# Mutating a minibinder against an E. coli outer membrane autotransporter

Target, an Escherichia coli outer membrane autotransporter sequence: MASTVEYGETVDGVVLEKDIQLVYGTANNTKINPGGEQHIKEFGVSSNTEIKGGYQYIEMNGTAEYSVLNDGYQIVQMGGAANQTTLNNGCYRFMAQRMIPRLKAGA

Starting binder: DSLILNQGEHGIGLVELFAELKENDEVIIKVTQDENKLISSIEIEVISYEDGEPELIAYKKIVYDN

The two are predicted to dock like this:
Amino acid sequence: MASTVEYGETVDGVVLEKDIQLVYGTANNTKINPGGEQHIKEFGVSSNTEIKGGYQYIEMNGTAEYSVLNDGYQIVQMGGAANQTTLNNGCYRFMAQRMIPRLKAGA
Amino acid sequence: DSLILNQGEHGIGLVELFAELKENDEVIIKVTQDENKLISSIEIEVISYEDGEPELIAYKKIVYDN
Repeated sequence: MASTVEYGETVDGVVLEKDIQLVYGTANNTKINPGGEQHIKEFGVSSNTEIKGGYQYIEMNGTAEYSVLNDGYQIVQMGGAANQTTLNNGCYRFMAQRMIPRLKAGA
Repeated sequence: DSLILNQGEHGIGLVELFAELKENDEVIIKVTQDENKLISSIEIEVISYEDGEPELIAYKKIVYDN
């Protein structure tokens, strides 16, 4: 089943089990269990999402912040952003984008 | 221990060490923990779609003896 977080709407603490969440607004503290999917749409934001065996997709101009990957997948599509993701166990995937290199100090 | 990633910063740095990235290259990072929540492996694949078919162009795997 699918639900939608509309533009300007905020939801908190949703647990996804065999459910699909479409995020155009803001979703905080979402848990994604096996069979669950979170799709962060254009200008949508998720914060503090725990991925526990499902999928988080971040679409163009969508943003995920402070996600924790404990199992499953975080998939950053072209133009999406995943900031401060903690990768403990699972698969992180992104498509290389055209980037203008800035000065890289060290590393 | 955990691996913290920021798109663009961390992924670019890792892959630049192994291969030159082109637009639309796919980067896949897999991390496995042992039962004590210690990282036991990190695997990185870079897949090119330049010719329309996926091709593995870079690979690295680090295995930890915990």

All structures here are computer models, and every binding outcome is predicted from them rather than measured.

## Step 1: L5F, E16D, Q33T

Problem: Do L5F, E16D and Q33T damage predicted binding?

Solution: They do, badly, and the complex cannot be modeled reliably. In the starting binder, Leu5 packs against target Leu87 and Tyr92, Gln33 hydrogen-bonds to target Asn88, and Glu16 has no steady partner. A bulky phenylalanine or a short threonine might not fit, but neither is isolated.

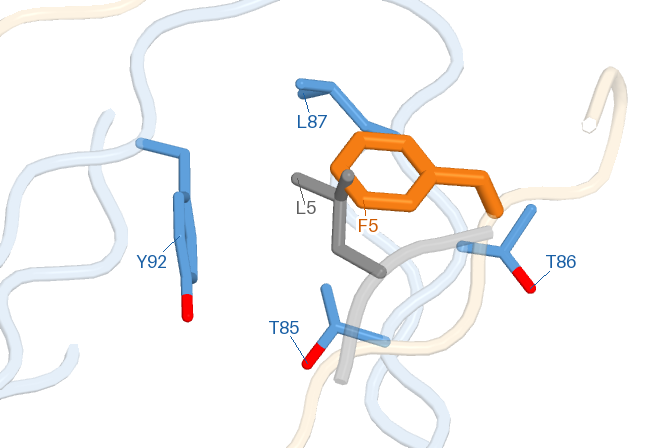
L5F overlaid on the earlier pose near target Leu87 and Tyr92, with the old side chain gray, the new one orange and the target blue. The close-ups each come from a single predicted structure, whose polar contacts are dashed; some don't hold up in repeat predictions, and the text doesn't count them.

## Step 2: V27A

Problem: Say we engineer in V27A. Predicted gain, loss or no real change?

Solution: No real change. Although the pose shifts, alanine preserves this strand's backbone bonding and packing with target Phe94, so valine's extra bulk seems dispensable. The starting design stays.

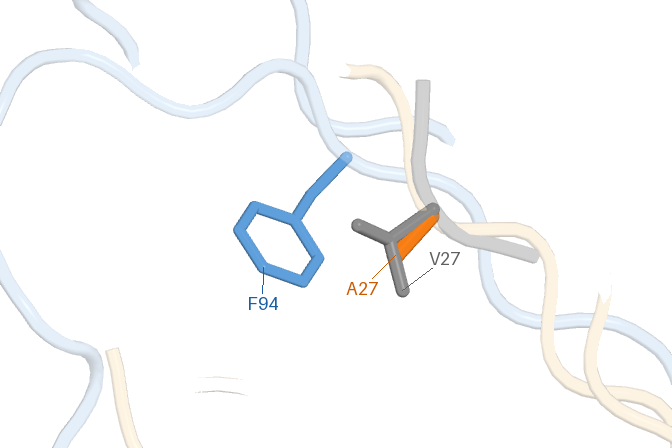
V27A beside target Phe94.

## Step 3: S2Y, L3Y, E23S

Problem: Is the S2Y, L3Y, E23S variant predicted to bind tighter or looser?

Solution: Looser, with no dependable pose. Binder Ser2 originally hydrogen-bonds to target Asn88 and Leu3 packs against target Leu87, while Glu23 only grazes the target. Adjacent tyrosines may crowd the first strand's start.

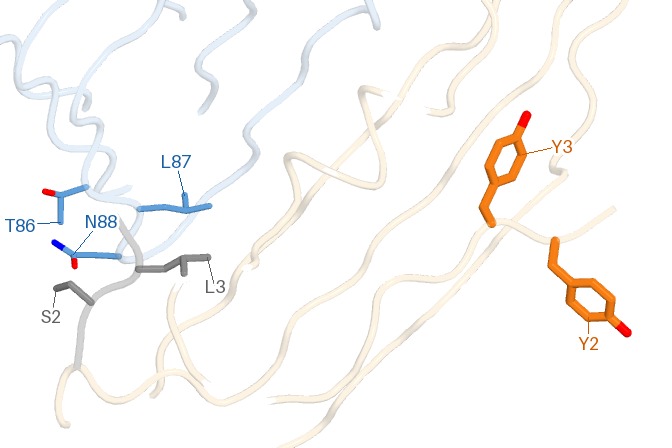
S2Y and L3Y overlaid on the earlier pose near target Leu87 and Asn88.

## Step 4: V31A

Problem: Does V31A improve modeled binding, or is it a liability?

Solution: It improves binding and is carried forward. Alanine gives up packing against target Asn88 but retains target Leu87 and the backbone bond to target Gly90. Binder Glu23 also gains contact with target Gln97. A smaller side chain may let the second strand settle better.

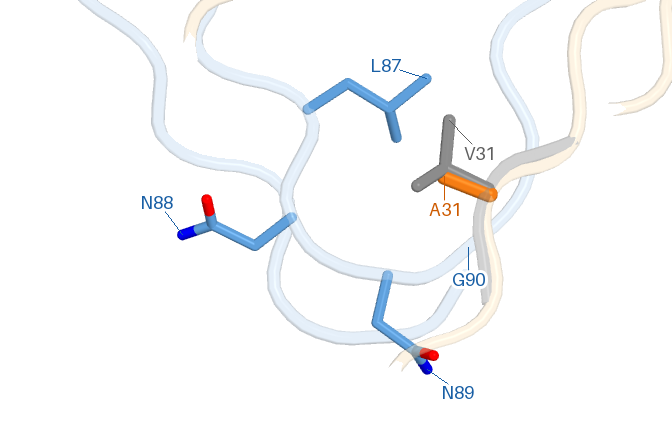
V31A beside target Leu87, Asn88 and Gly90.

## Step 5: Q33K

Problem: What is the predicted binding outcome of Q33K?

Solution: A large reduction. Lysine still lies against target Asn88 and Asn89 but lacks glutamine's side-chain hydrogen bond to the Asn88 backbone. This strand end probably benefits from the amide's particular reach and geometry.

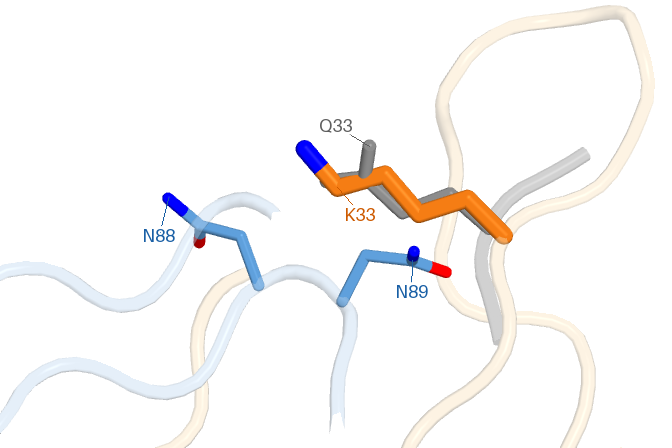
Q33K beside target Asn88 and Asn89.

## Step 6: Q7E, A19V, A31V

Problem: Our budget covers only predicted improvements. Does Q7E, A19V, A31V qualify?

Solution: It doesn't; predicted binding drops. Restored binder Val31 touches target Asn88 and Asn89, the pose moves, and binder Glu23 leaves target Gln97. Neither Glu7 nor Val19 holds the target. Undoing V31A plausibly contributes.

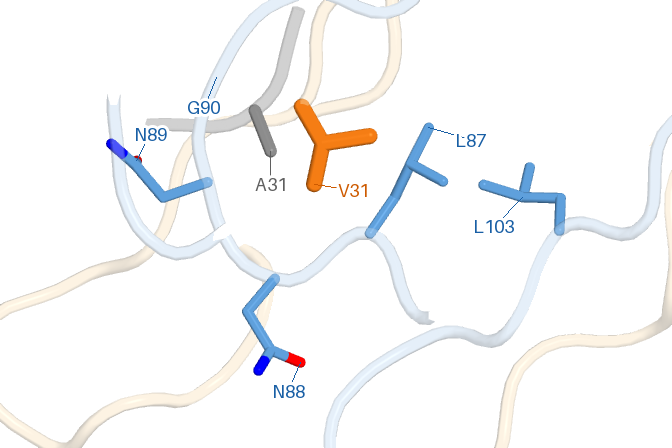
A31V beside target Leu87, Asn88 and Asn89.

## Step 7: L17E

Problem: Does L17E damage predicted binding?

Solution: It doesn't; binding is stable. Neither side chain at this helix position steadily touches the target. A new salt bridge between binder Glu23 and target Arg98 brings no clear benefit, and the V31A design stays.

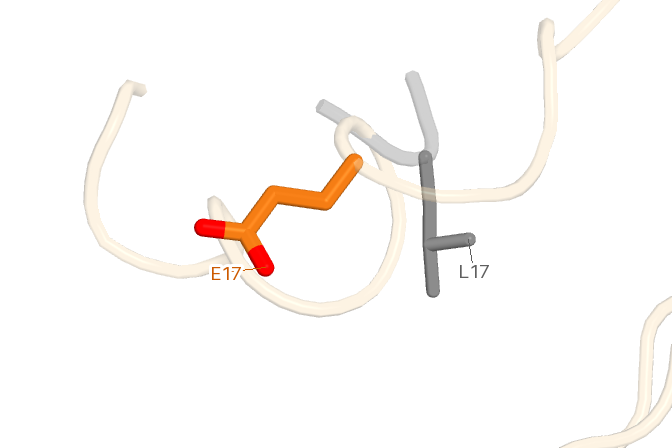
L17E, with the old binder overlaid on the new pose and no target residue close enough to draw.

## Step 8: D1Q, E26K, A31P

Problem: Say we introduce D1Q, E26K and A31P. Predicted gain, loss or no real change?

Solution: A large loss, with no trustworthy pose. Binder Asp1 is peripheral, but the other changes are suspect. Lysine puts a positive charge where Glu26 pairs with target Arg93, and proline lacks the backbone NH that strand pairing near target Gly90 could require.

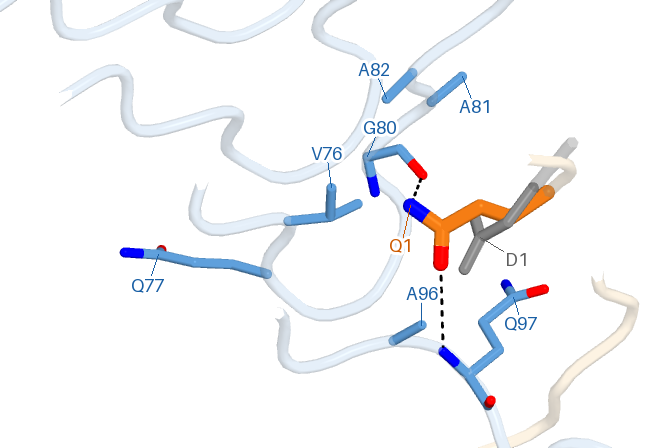
D1Q near target Ala81 and Gln97.

## Step 9: Q33H

Problem: Relative to the best design so far, is Q33H predicted to bind tighter or looser?

Solution: Looser, though less severely than Q33K. Histidine also retains packing against target Asn88 and Asn89 while losing the hydrogen bond to the Asn88 backbone, strengthening the case for glutamine.

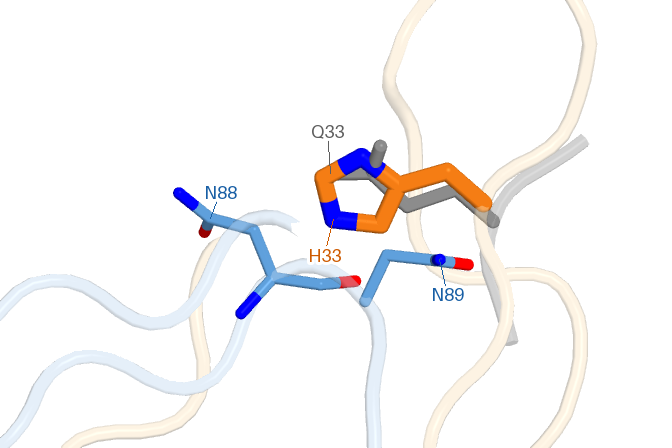
Q33H beside target Asn88 and Asn89.

## Step 10: A19V

Problem: Does A19V improve modeled binding, or is it a liability?

Solution: It is a serious liability. This loop position has no steady target contact either way, yet the pose shifts, and binder Ile4 and Leu5 lose packing against target Gln84 and Leu87. Branched valine may reshape the loop, an indirect effect.

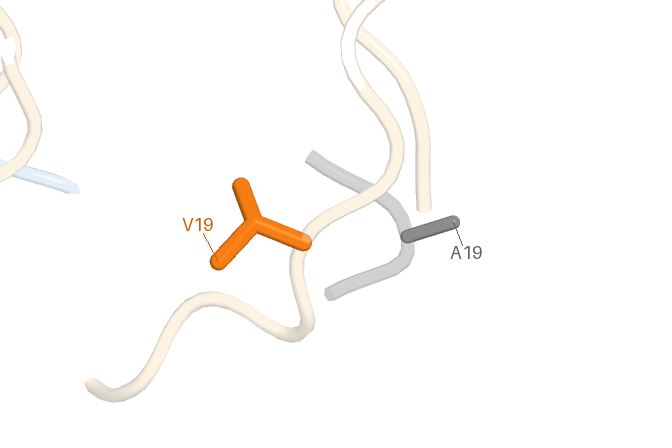
A19V, with the old binder overlaid on the new pose and no target residue near enough to show.

## Step 11: D1N, I4Y, E26L

Problem: What is the predicted outcome of D1N, I4Y and E26L?

Solution: A reduction. In a shifted pose, binder Asn1 reaches target Pro101 and Arg102, and Tyr4 adds a hydrogen bond to target Gln84. Leu26, however, cannot form the salt bridge with target Arg93. That loss or the shift may outweigh the additions.

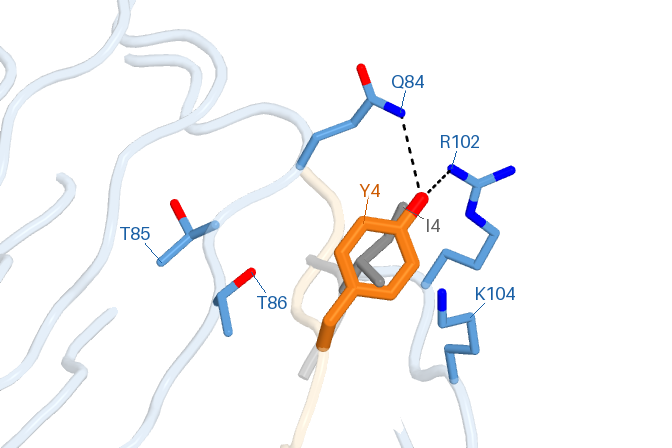
I4Y near target Gln84, Thr86 and Lys104.

## Step 12: S2N

Problem: Only predicted improvements earn a place. Does S2N qualify?

Solution: It doesn't; predicted binding is flat. Binder Ser2 here just brushes target Asn83, while asparagine rests against target Thr86 in a shifted pose. This terminal loop seems to accept either small polar residue.

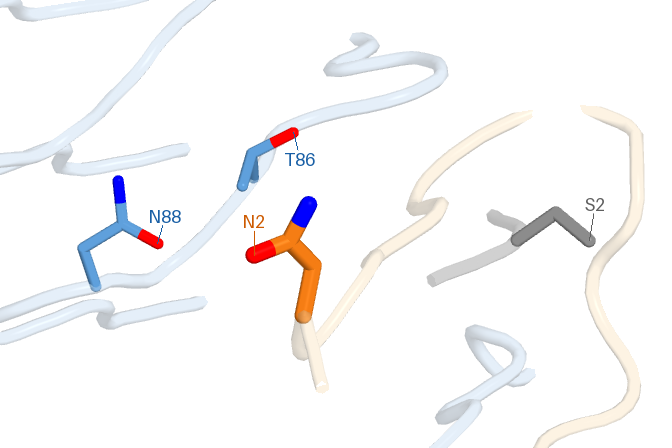
S2N near target Thr86 and Asn88, with the old binder overlaid on the new pose.

## Step 13: L3V, N24S, T32D

Problem: Do L3V, N24S and T32D damage predicted binding?

Solution: They do, severely, leaving the pose uncertain. In this comparison's reference model, binder Leu3 packs against target Tyr92 and Phe94, which shorter valine might not reach. Binder Asn24 bonds through its backbone to target Ala96, and Thr32 is marginal. The blame cannot be divided.

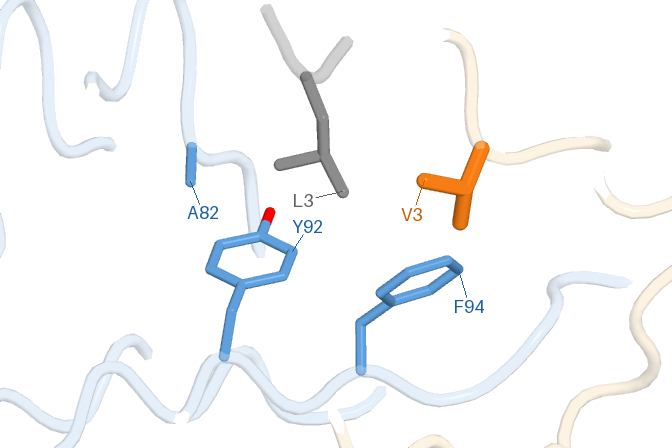
L3V overlaid on the earlier pose near target Tyr92 and Phe94.

## Step 14: L3M, A19F, E26M

Problem: Say we make L3M, A19F and E26M. Predicted gain, loss or no real change?

Solution: A large loss. The pose shifts, binder Met3 only skims target Tyr92, and Phe19 finds no steady partner. Met26 packs against target Arg93 and Met95 but forfeits the salt bridge. Any of these could contribute.

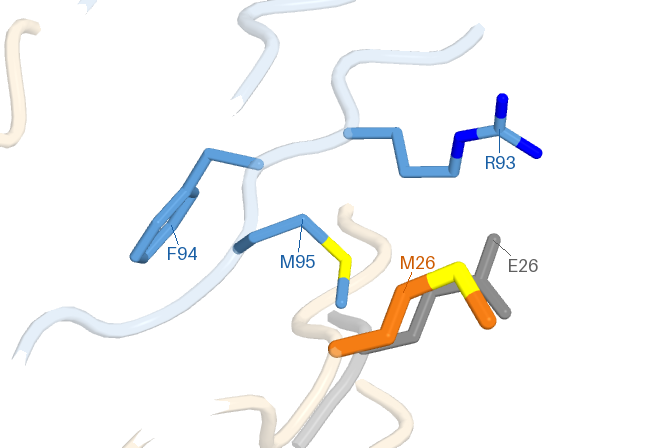
E26M beside target Arg93 and Met95.

## Step 15: E16S

Problem: Is E16S predicted to bind tighter or looser than the best design so far?

Solution: Tighter, so it joins V31A. Binder Glu16 has no steady contact, whereas serine packs against target Leu103 and bonds to it backbone to backbone. Binder Ile12 and Leu17 gain packing with target Ile100 and Leu103, respectively. Removing a long, charged side chain probably lets this hydrophobic stretch approach the binder's helix.

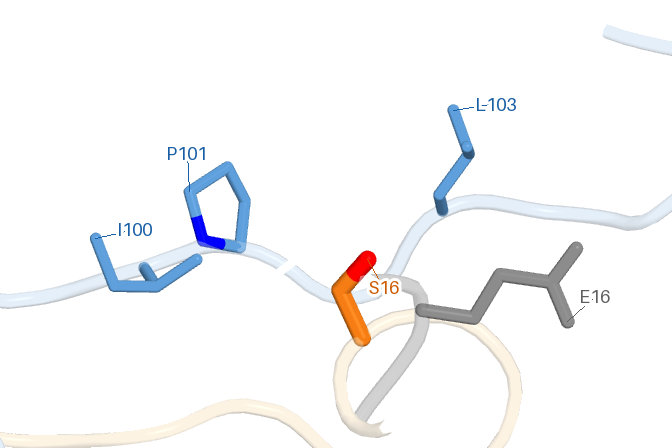
E16S near target Ile100, Pro101 and Leu103.

## Step 16: N6D

Problem: Does N6D improve modeled binding, or is it a liability?

Solution: Here it is a liability. Binder Asn6 hydrogen-bonds to the backbone of target Gln84, while aspartate makes only glancing contact. The helix also loses contacts with target Ile100 and Leu103, so the cost may extend beyond the local bond.

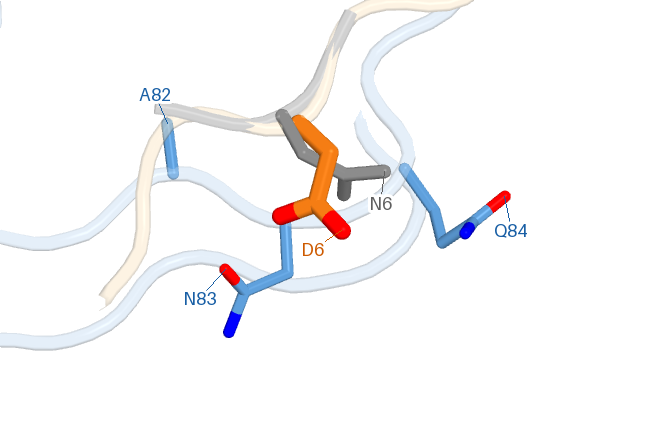
N6D beside target Ala82, Asn83 and Gln84.

## Step 17: K22V

Problem: What is the predicted binding outcome of K22V?

Solution: A large reduction. Binder Lys22 only brushes target Ala96, Arg98 and Met99, yet with valine the Ser16 backbone bond to target Leu103 and Glu20's packing on target Met99 disappear. As at position 19, branching may distort the loop.

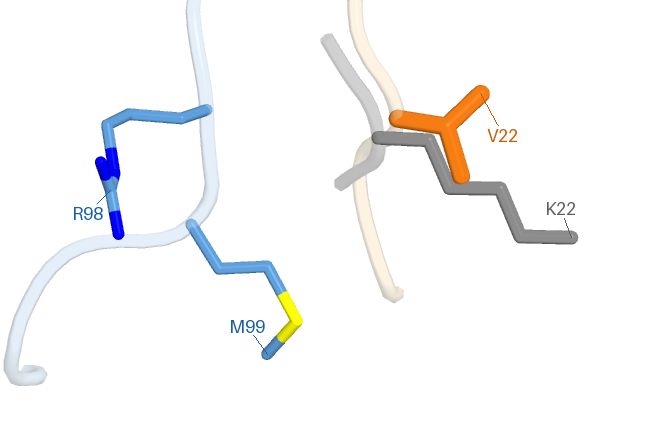
K22V near target Arg98 and Met99.

## Step 18: L3F

Problem: We can afford only predicted gains. Does L3F qualify?

Solution: It doesn't; predicted binding falls. Phenylalanine keeps the backbone bond to target Leu87 but loses leucine's packing against it. A rigid ring apparently fits this spot less well.

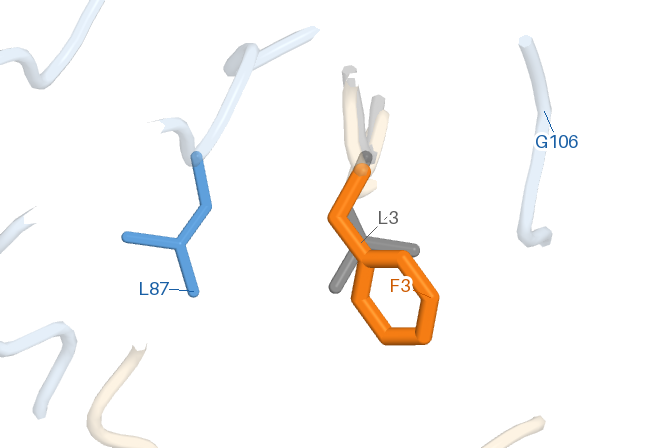
L3F near target Leu87 and Gly106.

## Step 19: N6D, L17E, N24G

Problem: Do N6D, L17E and N24G damage predicted binding?

Solution: They don't; binding improves, and all three are kept. Binder Asp6 now packs against target Asn83 and hydrogen-bonds to the Gln84 backbone. Glu17 gives up leucine's packing against target Leu103, and Gly24 preserves the backbone bond to target Ala96.

N6D alone hurts, and L17E alone is neutral in an earlier design. Glycine's flexibility may help, but N24G is never tested alone, so credit belongs to the combination.

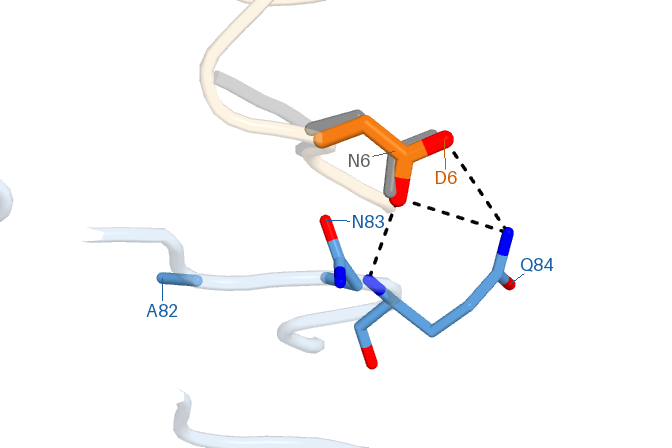
N6D beside target Ala82, Asn83 and Gln84.

## The resulting design

The overall best carries N6D, E16S, L17E, N24G and V31A. It is predicted to bind far better than the start, with a confidently modeled interface.

Final binder: DSLILDQGEHGIGLVSEFAELKEGDEVIIKATQDENKLISSIEIEVISYEDGEPELIAYKKIVYDN

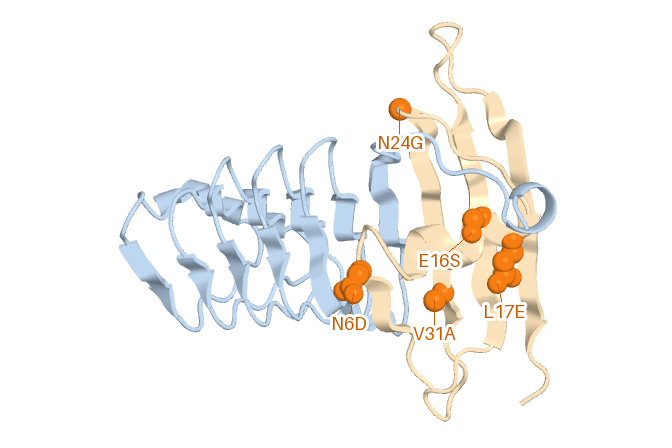
The final complex, with the target pale blue, the binder pale orange and mutated side chains as orange spheres.

## What this target wants

The predictions favor a binder that pairs backbones with the target's strands: binder residues 3 to 7 along target Ala82 to Leu87, and 24 to 31 along target Gly90 to Ala96. Leucines at binder positions 3 and 5 cover target Leu87 and Tyr92. Position 31 prefers alanine to valine, and position 27 accepts either.

Among polar residues, the models favor binder Gln33 for its bond to target Asn88. Glu26, opposite target Arg93, also looks worth keeping, although its replacements are only tested in combinations. On the helix, small Ser16 accommodates target Leu103, while Ile12 packs against target Phe94 and Ile100.

The predictions argue against phenylalanine at binder position 3, lysine or histidine at 33, and valine at loop positions 19 and 22, even though that pair hardly touches the target. Asp6 is favored only in company, here with Glu17 and Gly24.